Editing an antibody Fv against the OCT domain of Obg

Target, the OCT domain of the GTPase Obg from Anoxybacillus flavithermus: KLEKEEAPFHITRDDDGTFILSGEKIEKLFKMTDFSREESVRRFARQLRSLGVDDALRARGAKDGDIVKLLNYEFEFVD

Starting antibody, heavy and light variable domains: VH: DVQLQESGPGLVKPSQSLSLTCSVTGYSITGFYIWSWIRQFPGNKLEWMGYIRLSGKTAFNPSLKSRFSITRDTSKNQFFLKLNSVTTEDTATYYCTRIILVGRAALFWGQGTSVTVSS VL: DIQLTQTTSSLSASLGDRVTISCRASQDIDNYVNWYQQKPDGTVKLLIYYLSNLKSGVPSRFTASGSGRDYSLAISNLEQEDIATYFCQQGYSIPYTFGGGTKLEIK

Backbone model:
């Protein structure tokens, strides 16, 4: 049985329909982000996009305005 | 740098509607943030009034019931409040703010605009 | 609605002192507490967001802590520029609500 590298993130859904992002890599990126600085937030968004978070949410049925949560950070999915 | 500036009338008569504009420079209002109105009554009490999200979806303080709305004009990078059927209890300084989702904190505040509701 | 109580409405201290401002929520707010400084001219600035995260540009002498329902803001090595009113705010659930404020004066 071959061990595989962990996916950079996982997506689950809570009882309210909120998409829950988790995973060591994206949680580390989140924790390193200074959300009070514009350039830091923009870099975080680009990092999530480059890891395929948008595409994975879309594949799971996310629509405009659906809520996505990563730790204590919530944002809206935009298709 | 991001700046927010409130504008609108400083005096409104009871039963009329209050309309204010928040002009945003240095950042697009269609970013990852939530745009909000907060008011401060005489005596320093702060009240969150509501927000508008990136999608255009809004949420309001129940205390305002159906009197309150927020709209936006992304081409002008502005968002607006409208408060109908005002009374003297709506006399306050009105601030527009930018909310960050971590903690739902108001990261940037406008300088505030004083509104008096009086006959 | 979640009520936030800042039991001390006014506080007087000396330059160089350390002060602590308390904020108690009417229920557990899961560390969704933010702290603001309002200067006498009405200008409001965020100091700390989500429990203890310092906003960029805010001096490190501002710190905050707490859990559950009980939270506090500490200001060490007080400076003249710290004359202001300090508010806590919960971001746990709408409507978001504020404490009544604590006015800090330097004697």
């Amino acid at each position: 049985k071959l061990e595989k590298e962990e996916a950079p993130f996982h997506i689950t859904r809570d009882d309210d329909g909120t998409f829950i992002l988790s995973g060591e890599k994206i949680e580390k990126l989140f924790k390193m982000t200074d959300f009070s600085r514009e350039e830091s937030v923009r870099r975080f968004a680009r990092q999530l996009r480059s890891l395929g978070v948008d595409d994975a949410l879309r594949a799971r049925g996310a629509k405009d305005g659906d809520i996505v949560k990563l730790l204590n950070y919530e944002f809206e999915f935009v298709d | 740098d991001v700046q927010l500036q409130e504008s609108g009338p400083g005096l409104v008569k009871p039963s009329q509607s209050l309309s204010l504009t928040c002009s945003v420079t240095g950042y697009s209002i269609t970013g990852f943030y939530i745009w909000s109105w907060i008011r401060q009554f005489p005596g320093n009490k702060l009240e969150w009034m509501g927000y508008i999200r990136l999608s255009g979806k809004t949420a309001f303080n129940p205390s305002l019931k159906s009197r309150f709305s927020i709209t936006r004009d992304t081409s002008k990078n502005q968002f607006f409040l409208k408060l109908n059927s005002v009374t003297t209890e709506d006399t306050a300084t009105y601030y527009c703010t930018r909310i960050i989702l971590v903690g739902r904190a108001a990261l940037f505040w406008g300088q505030g605009t004083s509104v008096t509701v009086s006959s | 609605d979640i009520q936030l109580t800042q039991t001390t409405s006014s506080l007087s201290a000396s330059l160089g002192d350390r002060v602590t401002i308390s904020c108690r929520a009417s229920q557990d707010i899961d560390n969704y507490v933010n702290w603001y400084q309002q200067k006498p001219d009405g200008t409001v600035k965020l100091l700390i967001y989500y429990l203890s995260n310092l906003k960029s540009g805010v001096p490190s002498r501002f710190t905050a802590s707490g859990s559950g329902r009980d939270y506090s803001l500490a200001i060490s090595n007080l400076e003249q520029e710290d004359i202001a009113t300090y508010f806590c705010q919960q971001g746990y659930s709408i409507p978001y609500t504020f404490g009544g404020g604590t006015k800090l004066e330097i004697k």

Numbering is sequential along each chain. Antibody residues are marked heavy or light, and all others belong to the target. Every structure and binding outcome here is computed, and none is measured.

The site has an acidic strand on one side, where Glu74 forms a salt bridge with heavy Arg104 and Glu76 with heavy Arg53. On the other side, the loop from Phe35 to Arg37 meets the light chain and leads into a helix, whose Glu38 pairs with heavy Arg98. Between them, Phe30, Phe35 and Tyr73 form an aromatic patch under heavy Val102. The starting design is the first running best.

The first candidate carries heavy R53K, in CDR-H2, where the arginine lies against Glu76 and pairs with its charge. Once R53K is introduced, the predicted interaction weakens, and the edit is dropped. No reliable pose emerges. Lysine keeps the charge, so the reach and broad hydrogen-bonding head of arginine may be what matters.

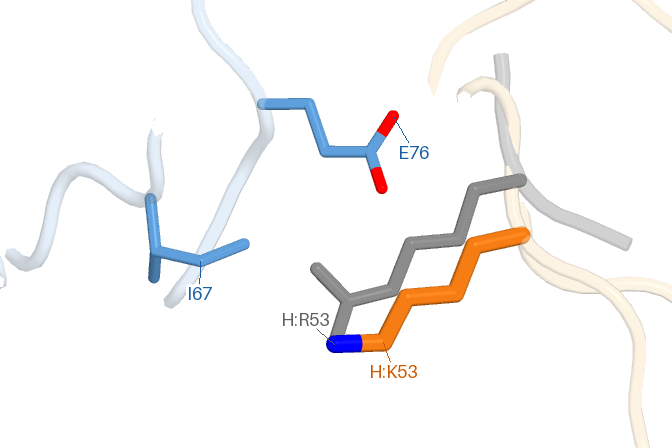
Heavy R53K beside target Ile67 and Glu76, with the old side chain gray, the new one orange and target residues blue, as in all the close-ups. These views use one predicted model apiece and draw its polar contacts as dashes; the text counts only contacts that most of the models share.

Next come heavy I34Y and heavy L54P together. Heavy Ile34, in CDR-H1, has no steady contact, while heavy Leu54 touches Val78 and hydrogen-bonds to Glu76 through its backbone. In terms of predicted binding, the pair makes the binder superior to the running best, and both edits are kept. The tyrosine hydrogen-bonds to Glu74, and the proline rests on Glu76 without the backbone bond. Heavy Tyr33 trades its contact with Val41 for a hydrogen bond to Glu38. A new bond to the acidic strand and a stiffer loop could each help, but their shares cannot be separated.

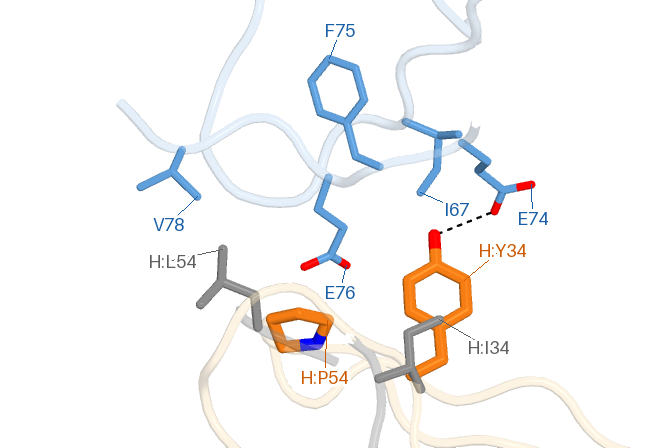
Heavy I34Y and L54P near target Glu74, Glu76 and Val78.

Heavy Y34R then replaces the tyrosine bonded to Glu74. Computed against the running best, the outcome is strongly negative for binding. The candidate has no dependable pose and is discarded. A positive charge near a glutamate is apparently not enough, perhaps because the rigid ring places its hydroxyl in a way arginine cannot copy.

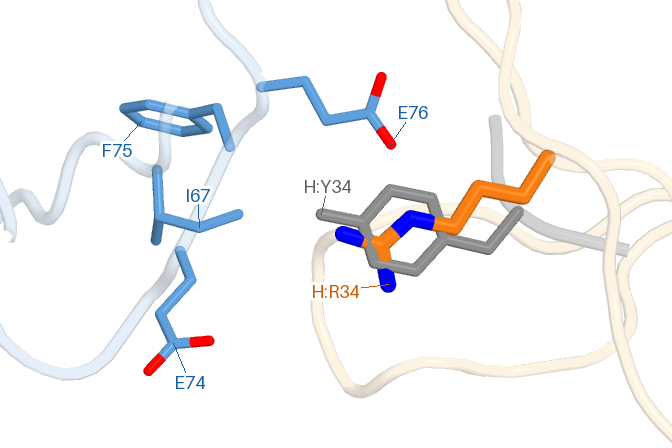
Heavy Y34R near target Glu74 and Glu76.

Heavy L101G removes a CDR-H3 side chain that leans on Tyr73, at a position whose backbone hydrogen-bonds to the backbone of Glu74. Against the running best, the predicted advantage goes to the variant, and the glycine is carried forward. The backbone bond survives and light Tyr50 gains a hydrogen bond to Asn72, though heavy Ile100 leaves Phe35 and Ser36. Glycine may let the loop settle against the strand with less strain.

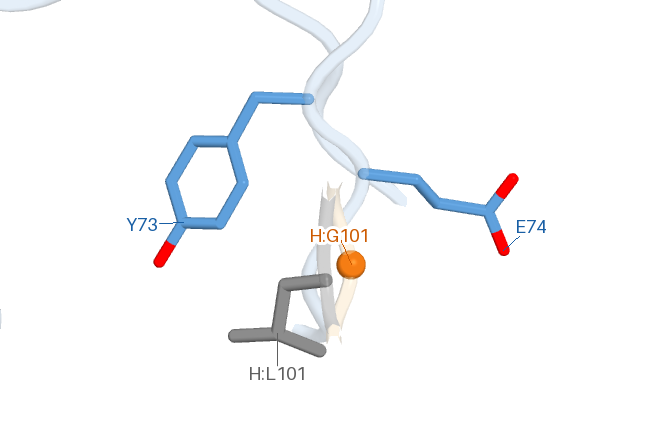
Heavy L101G beside target Tyr73 and Glu74.

The next edit is heavy F32G, in CDR-H1, whose ring lies on Tyr73 and Phe75 in the current model. Once it is made, the modelled interaction is strengthened, and this candidate becomes the running best. The glycine has no steady contact, heavy Pro54 now reaches Val78, and light Tyr32 eases away from Asn72. Losing the ring may let neighboring loops seat better, although the contacts explain the gain only in part.

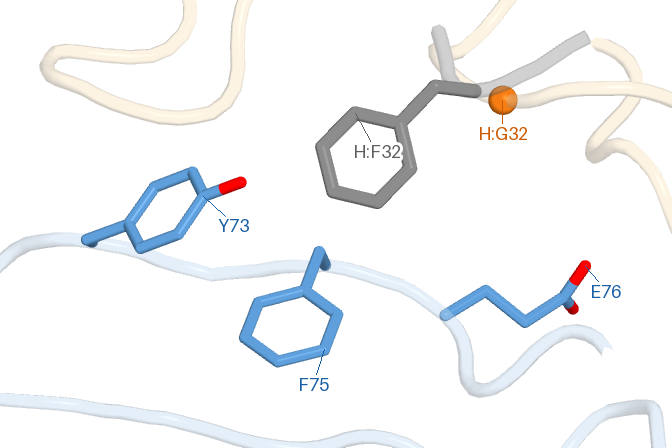
Heavy F32G near target Tyr73, Phe75 and Glu76.

Heavy R104W arrives with light S56G. The CDR-H3 arginine pairs with Glu74 but sits near the like charge of Lys69, and the CDR-L2 serine touches Arg37 and bonds to Ser36 through its backbone. With these edits, the predicted hold on the target loosens, and neither is kept. Tryptophan rests on Glu74 without a salt bridge, while glycine keeps the Ser36 bond but loses Arg37. Either loss could outweigh any relief from repulsion by Lys69.

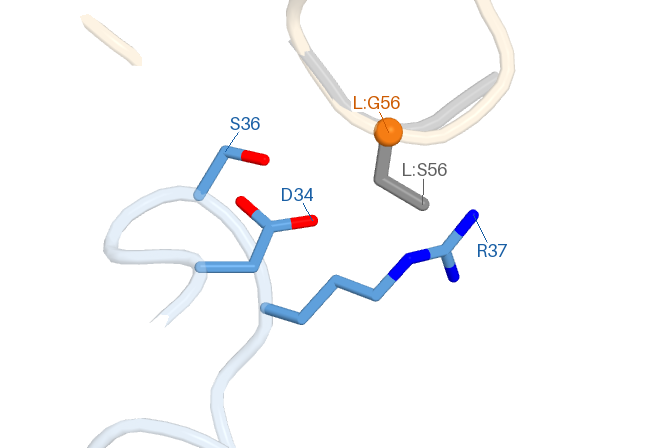
Light S56G beside target Ser36 and Arg37.

Another candidate combines heavy Y27F, at a CDR-H1 ring lying against Glu38, with heavy G101K, at the glycine bonded to the Glu74 backbone. Once both are introduced, the computed interaction persists about unaltered, so the running best stands. Phenylalanine still meets Glu38. Lysine keeps the backbone bond and touches Tyr73, and heavy Ile100 returns to Phe35 and Ser36. Both edits may be tolerated, or their effects may cancel.

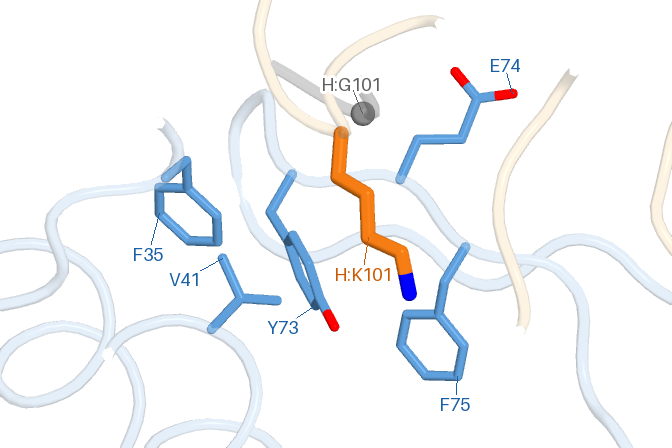
Heavy G101K near target Phe35, Tyr73 and Glu74.

Light Y32W enlarges a CDR-L1 ring that only grazes Asn72. In terms of expected binding, it makes the binder far inferior to the running best and is set aside. The tryptophan does lie against Asn72, and heavy Tyr34 adds contact with Glu74, while heavy Pro54 loses Val78. The larger ring may tilt the antibody, but these small shifts do not account for so large a drop.

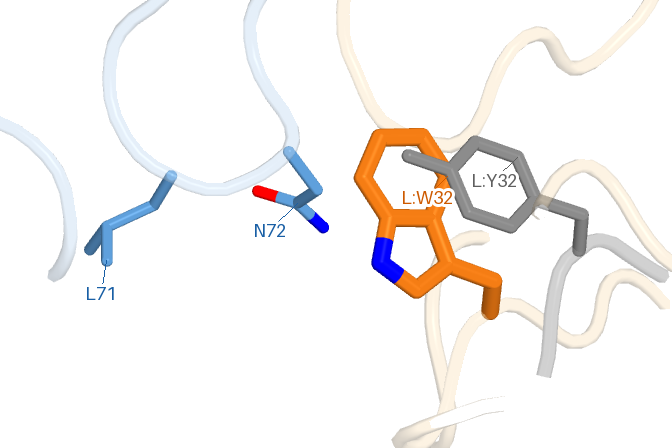
Light Y32W beside target Leu71 and Asn72.

Heavy G101Y puts a ring on the position whose only contact is the backbone bond to Glu74. Computed against the running best, the outcome is sharply negative for binding, and glycine stays. No trustworthy pose is found. A bulky, rigid side chain probably has too little room where the backbones meet.

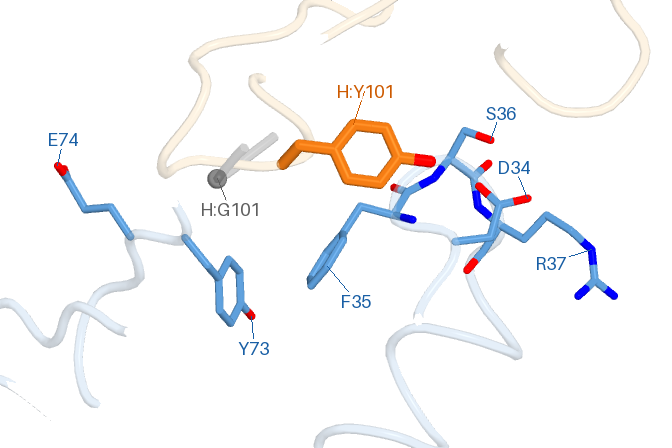
Heavy G101Y laid onto the earlier design's pose, near target Phe35, Ser36, Tyr73 and Glu74.

Heavy Y34G removes the side chain that hydrogen-bonds to Glu74. In predicted binding, the advantage goes to the running best by a wide margin. Glycine makes no steady contact, and heavy Tyr33 switches to Glu74, abandoning Glu38. Heavy Arg53 loses its salt bridge to Glu76, and heavy Pro54 its contact there. Heavy Tyr34 thus seems to hold its neighbors in register as well as supplying a bond.

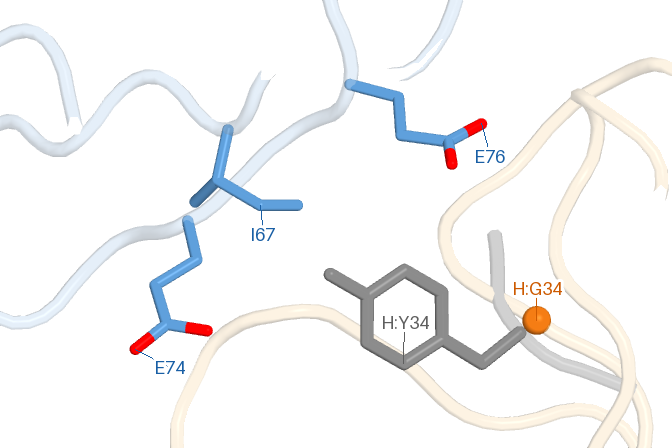
Heavy Y34G near target Ile67, Glu74 and Glu76.

Heavy G101N tries a small polar side chain at the glycine facing the Glu74 backbone. Once it is made, the predicted interaction is undermined, and the edit is dropped. Asparagine keeps the existing bond, adds its own to the Glu74 backbone and touches Tyr73. These gains may not repay the cost of crowding the loop and burying an amide.

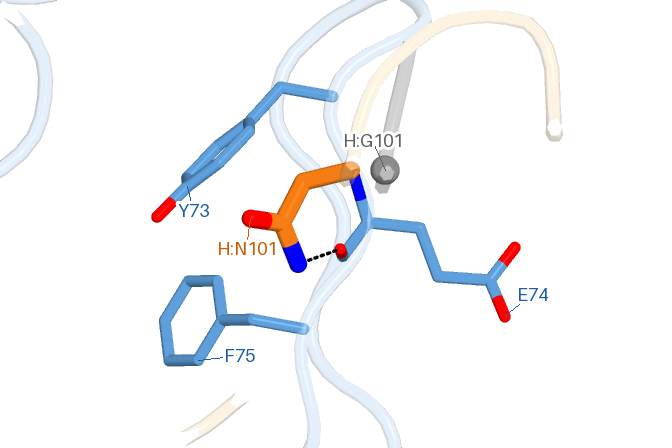
Heavy G101N beside target Tyr73, Glu74 and Phe75.

Heavy R53Y and heavy R98F come together. Heavy Arg53 lies on Ile67 and pairs with Glu76, and heavy Arg98, at the base of CDR-H3, pairs with Glu38. With both edits, the modelled hold loosens greatly, so the arginines remain. Tyrosine still covers Ile67 and Glu76, but phenylalanine finds no steady partner, and heavy Tyr33 loses its bond to Glu38. Heavy Lys57 gains a bond to the Gly65 backbone. The lost charge pairing is the likely cause, though neither edit can be singled out.

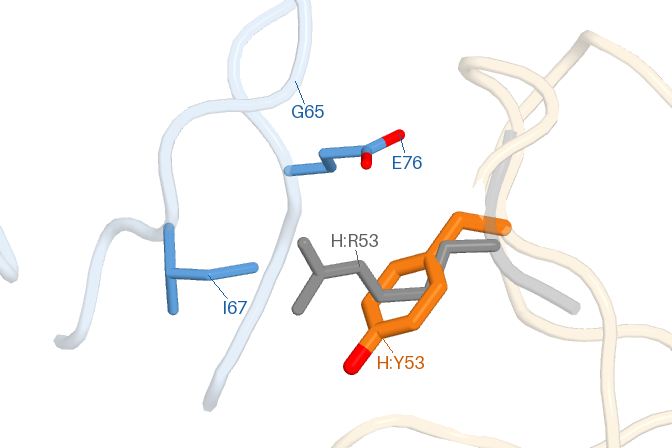
Heavy R53Y near target Gly65, Ile67 and Glu76.

Heavy Y27L swaps the ring against Glu38 for a branched aliphatic chain. Once it is introduced, the computed interaction weakens, and tyrosine is retained. Leucine still touches Glu38, but heavy Val102 loses Phe30. Given the earlier tie involving phenylalanine, the ring may matter more than its hydroxyl, perhaps by supporting the nearby loops.

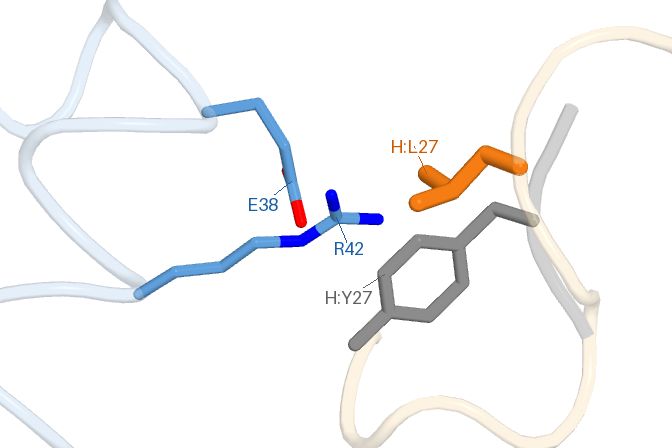
Heavy Y27L beside target Glu38 and Arg42.

Heavy G101L restores the original leucine at the backbone contact with Glu74, now in the presence of heavy Gly32. In terms of predicted binding, this makes the binder much inferior to the running best. Leucine keeps the backbone bond and spreads over Tyr73, Glu74 and Phe75, while heavy Pro54 loses Val78. Branched or ring-bearing side chains seem to crowd this spot, whereas the slender, flexible lysine may bend out of the way.

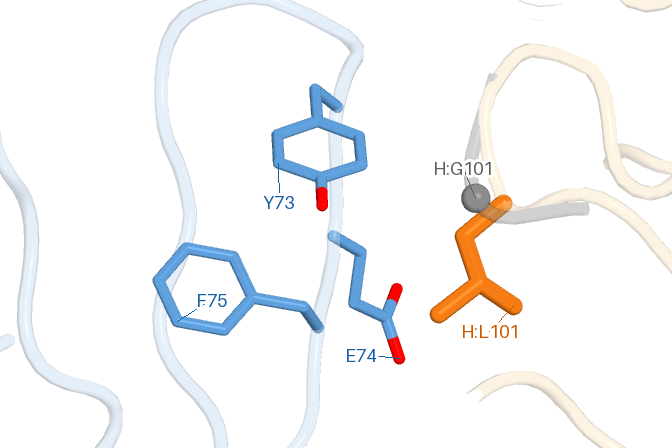
Heavy G101L beside target Tyr73, Glu74 and Phe75.

Heavy K57N changes a CDR-H2 residue that only brushes Gly65. Computed against the running best, the outcome is about flat for binding, and the edit is not adopted. Asparagine makes faint contact with Gly65 and Glu76. The position probably lies too far out on the rim for its charge to count for much.

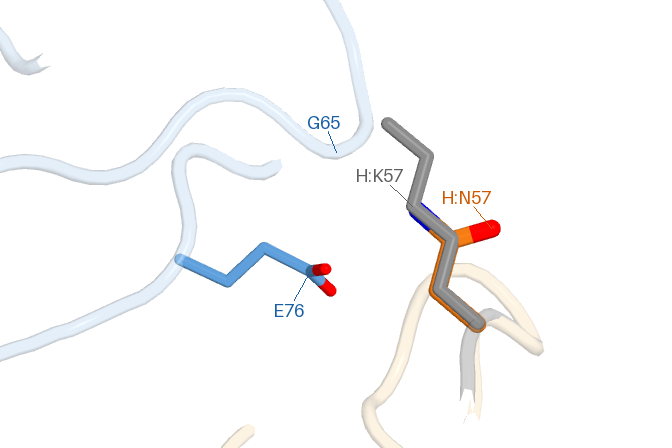
Heavy K57N near target Gly65 and Glu76.

Heavy R98H is paired with light Y50T, changing the salt-bridge partner of Glu38 and the CDR-L2 ring on Asn72. In modelled binding, the advantage lies heavily with the running best. The candidate yields no credible pose. Histidine is shorter than arginine and mostly uncharged, and threonine covers less than tyrosine, so either or both could be responsible.

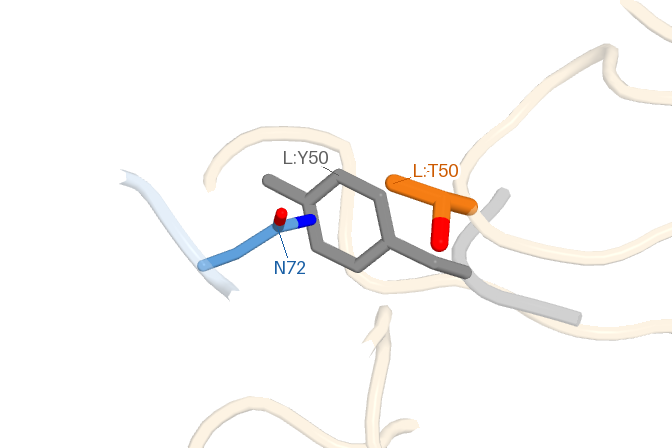
Light Y50T beside target Asn72.

Heavy L107F enlarges a CDR-H3 side chain resting on Ser36. Once it is made, the predicted interaction is severely undermined, and leucine stays. With no convincing pose, there are no new contacts to inspect. The ring may be too large for the space beside the target loop.

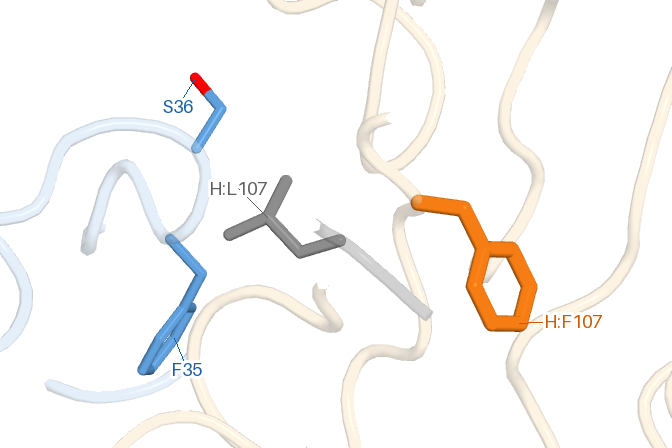
Heavy L107F near target Phe35 and Ser36.

The overall best carries heavy F32G, I34Y, L54P and L101G, with the light chain unchanged. It is predicted to bind far better than the start, and its modelled interface is confident.

Final design: VH: DVQLQESGPGLVKPSQSLSLTCSVTGYSITGGYYWSWIRQFPGNKLEWMGYIRPSGKTAFNPSLKSRFSITRDTSKNQFFLKLNSVTTEDTATYYCTRIIGVGRAALFWGQGTSVTVSS VL: DIQLTQTTSSLSASLGDRVTISCRASQDIDNYVNWYQQKPDGTVKLLIYYLSNLKSGVPSRFTASGSGRDYSLAISNLEQEDIATYFCQQGYSIPYTFGGGTKLEIK

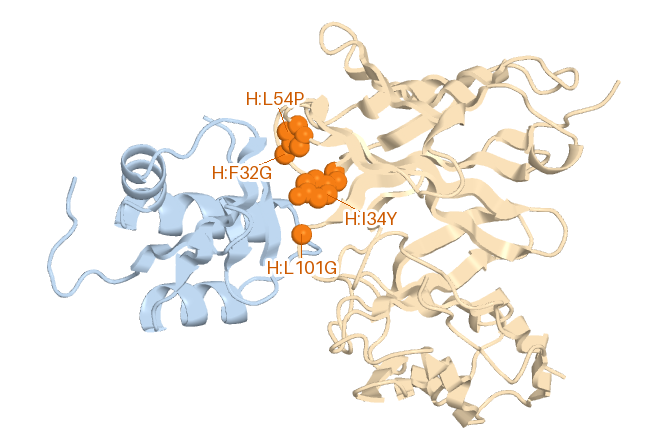
The final complex, with the target pale blue, the binder pale orange and side chains that differ from the start as orange spheres.

Against this target, the predictions favor well-placed partners for the glutamates. Glu76 is met by heavy Arg53 and the hydrogen bonds of heavy Ser55, with heavy Pro54 alongside. Glu74 is met by the hydroxyl of heavy Tyr34 and the charge of heavy Arg104, and Glu38 by heavy Arg98, Tyr33 and a ring at heavy 27. The evidence for heavy Arg53 and Tyr34 comes from single edits, while that for heavy Arg98 and Arg104 comes only from paired ones.

The favored design also keeps heavy Val102 on the aromatic patch, light Tyr49 on Phe35 and light Ser56 at Ser36 and Arg37, though none is tested alone. It has glycine at heavy 32 and at heavy 101, where the backbone bonds to Glu74. The predictions disfavor branched or aromatic side chains at heavy 101, larger rings at light 32 and heavy 107, and reliance on positive charge alone at heavy 34 or 53. Added contact often accompanies weaker predicted binding here, so room for the loops to seat appears to matter more than extra bulk.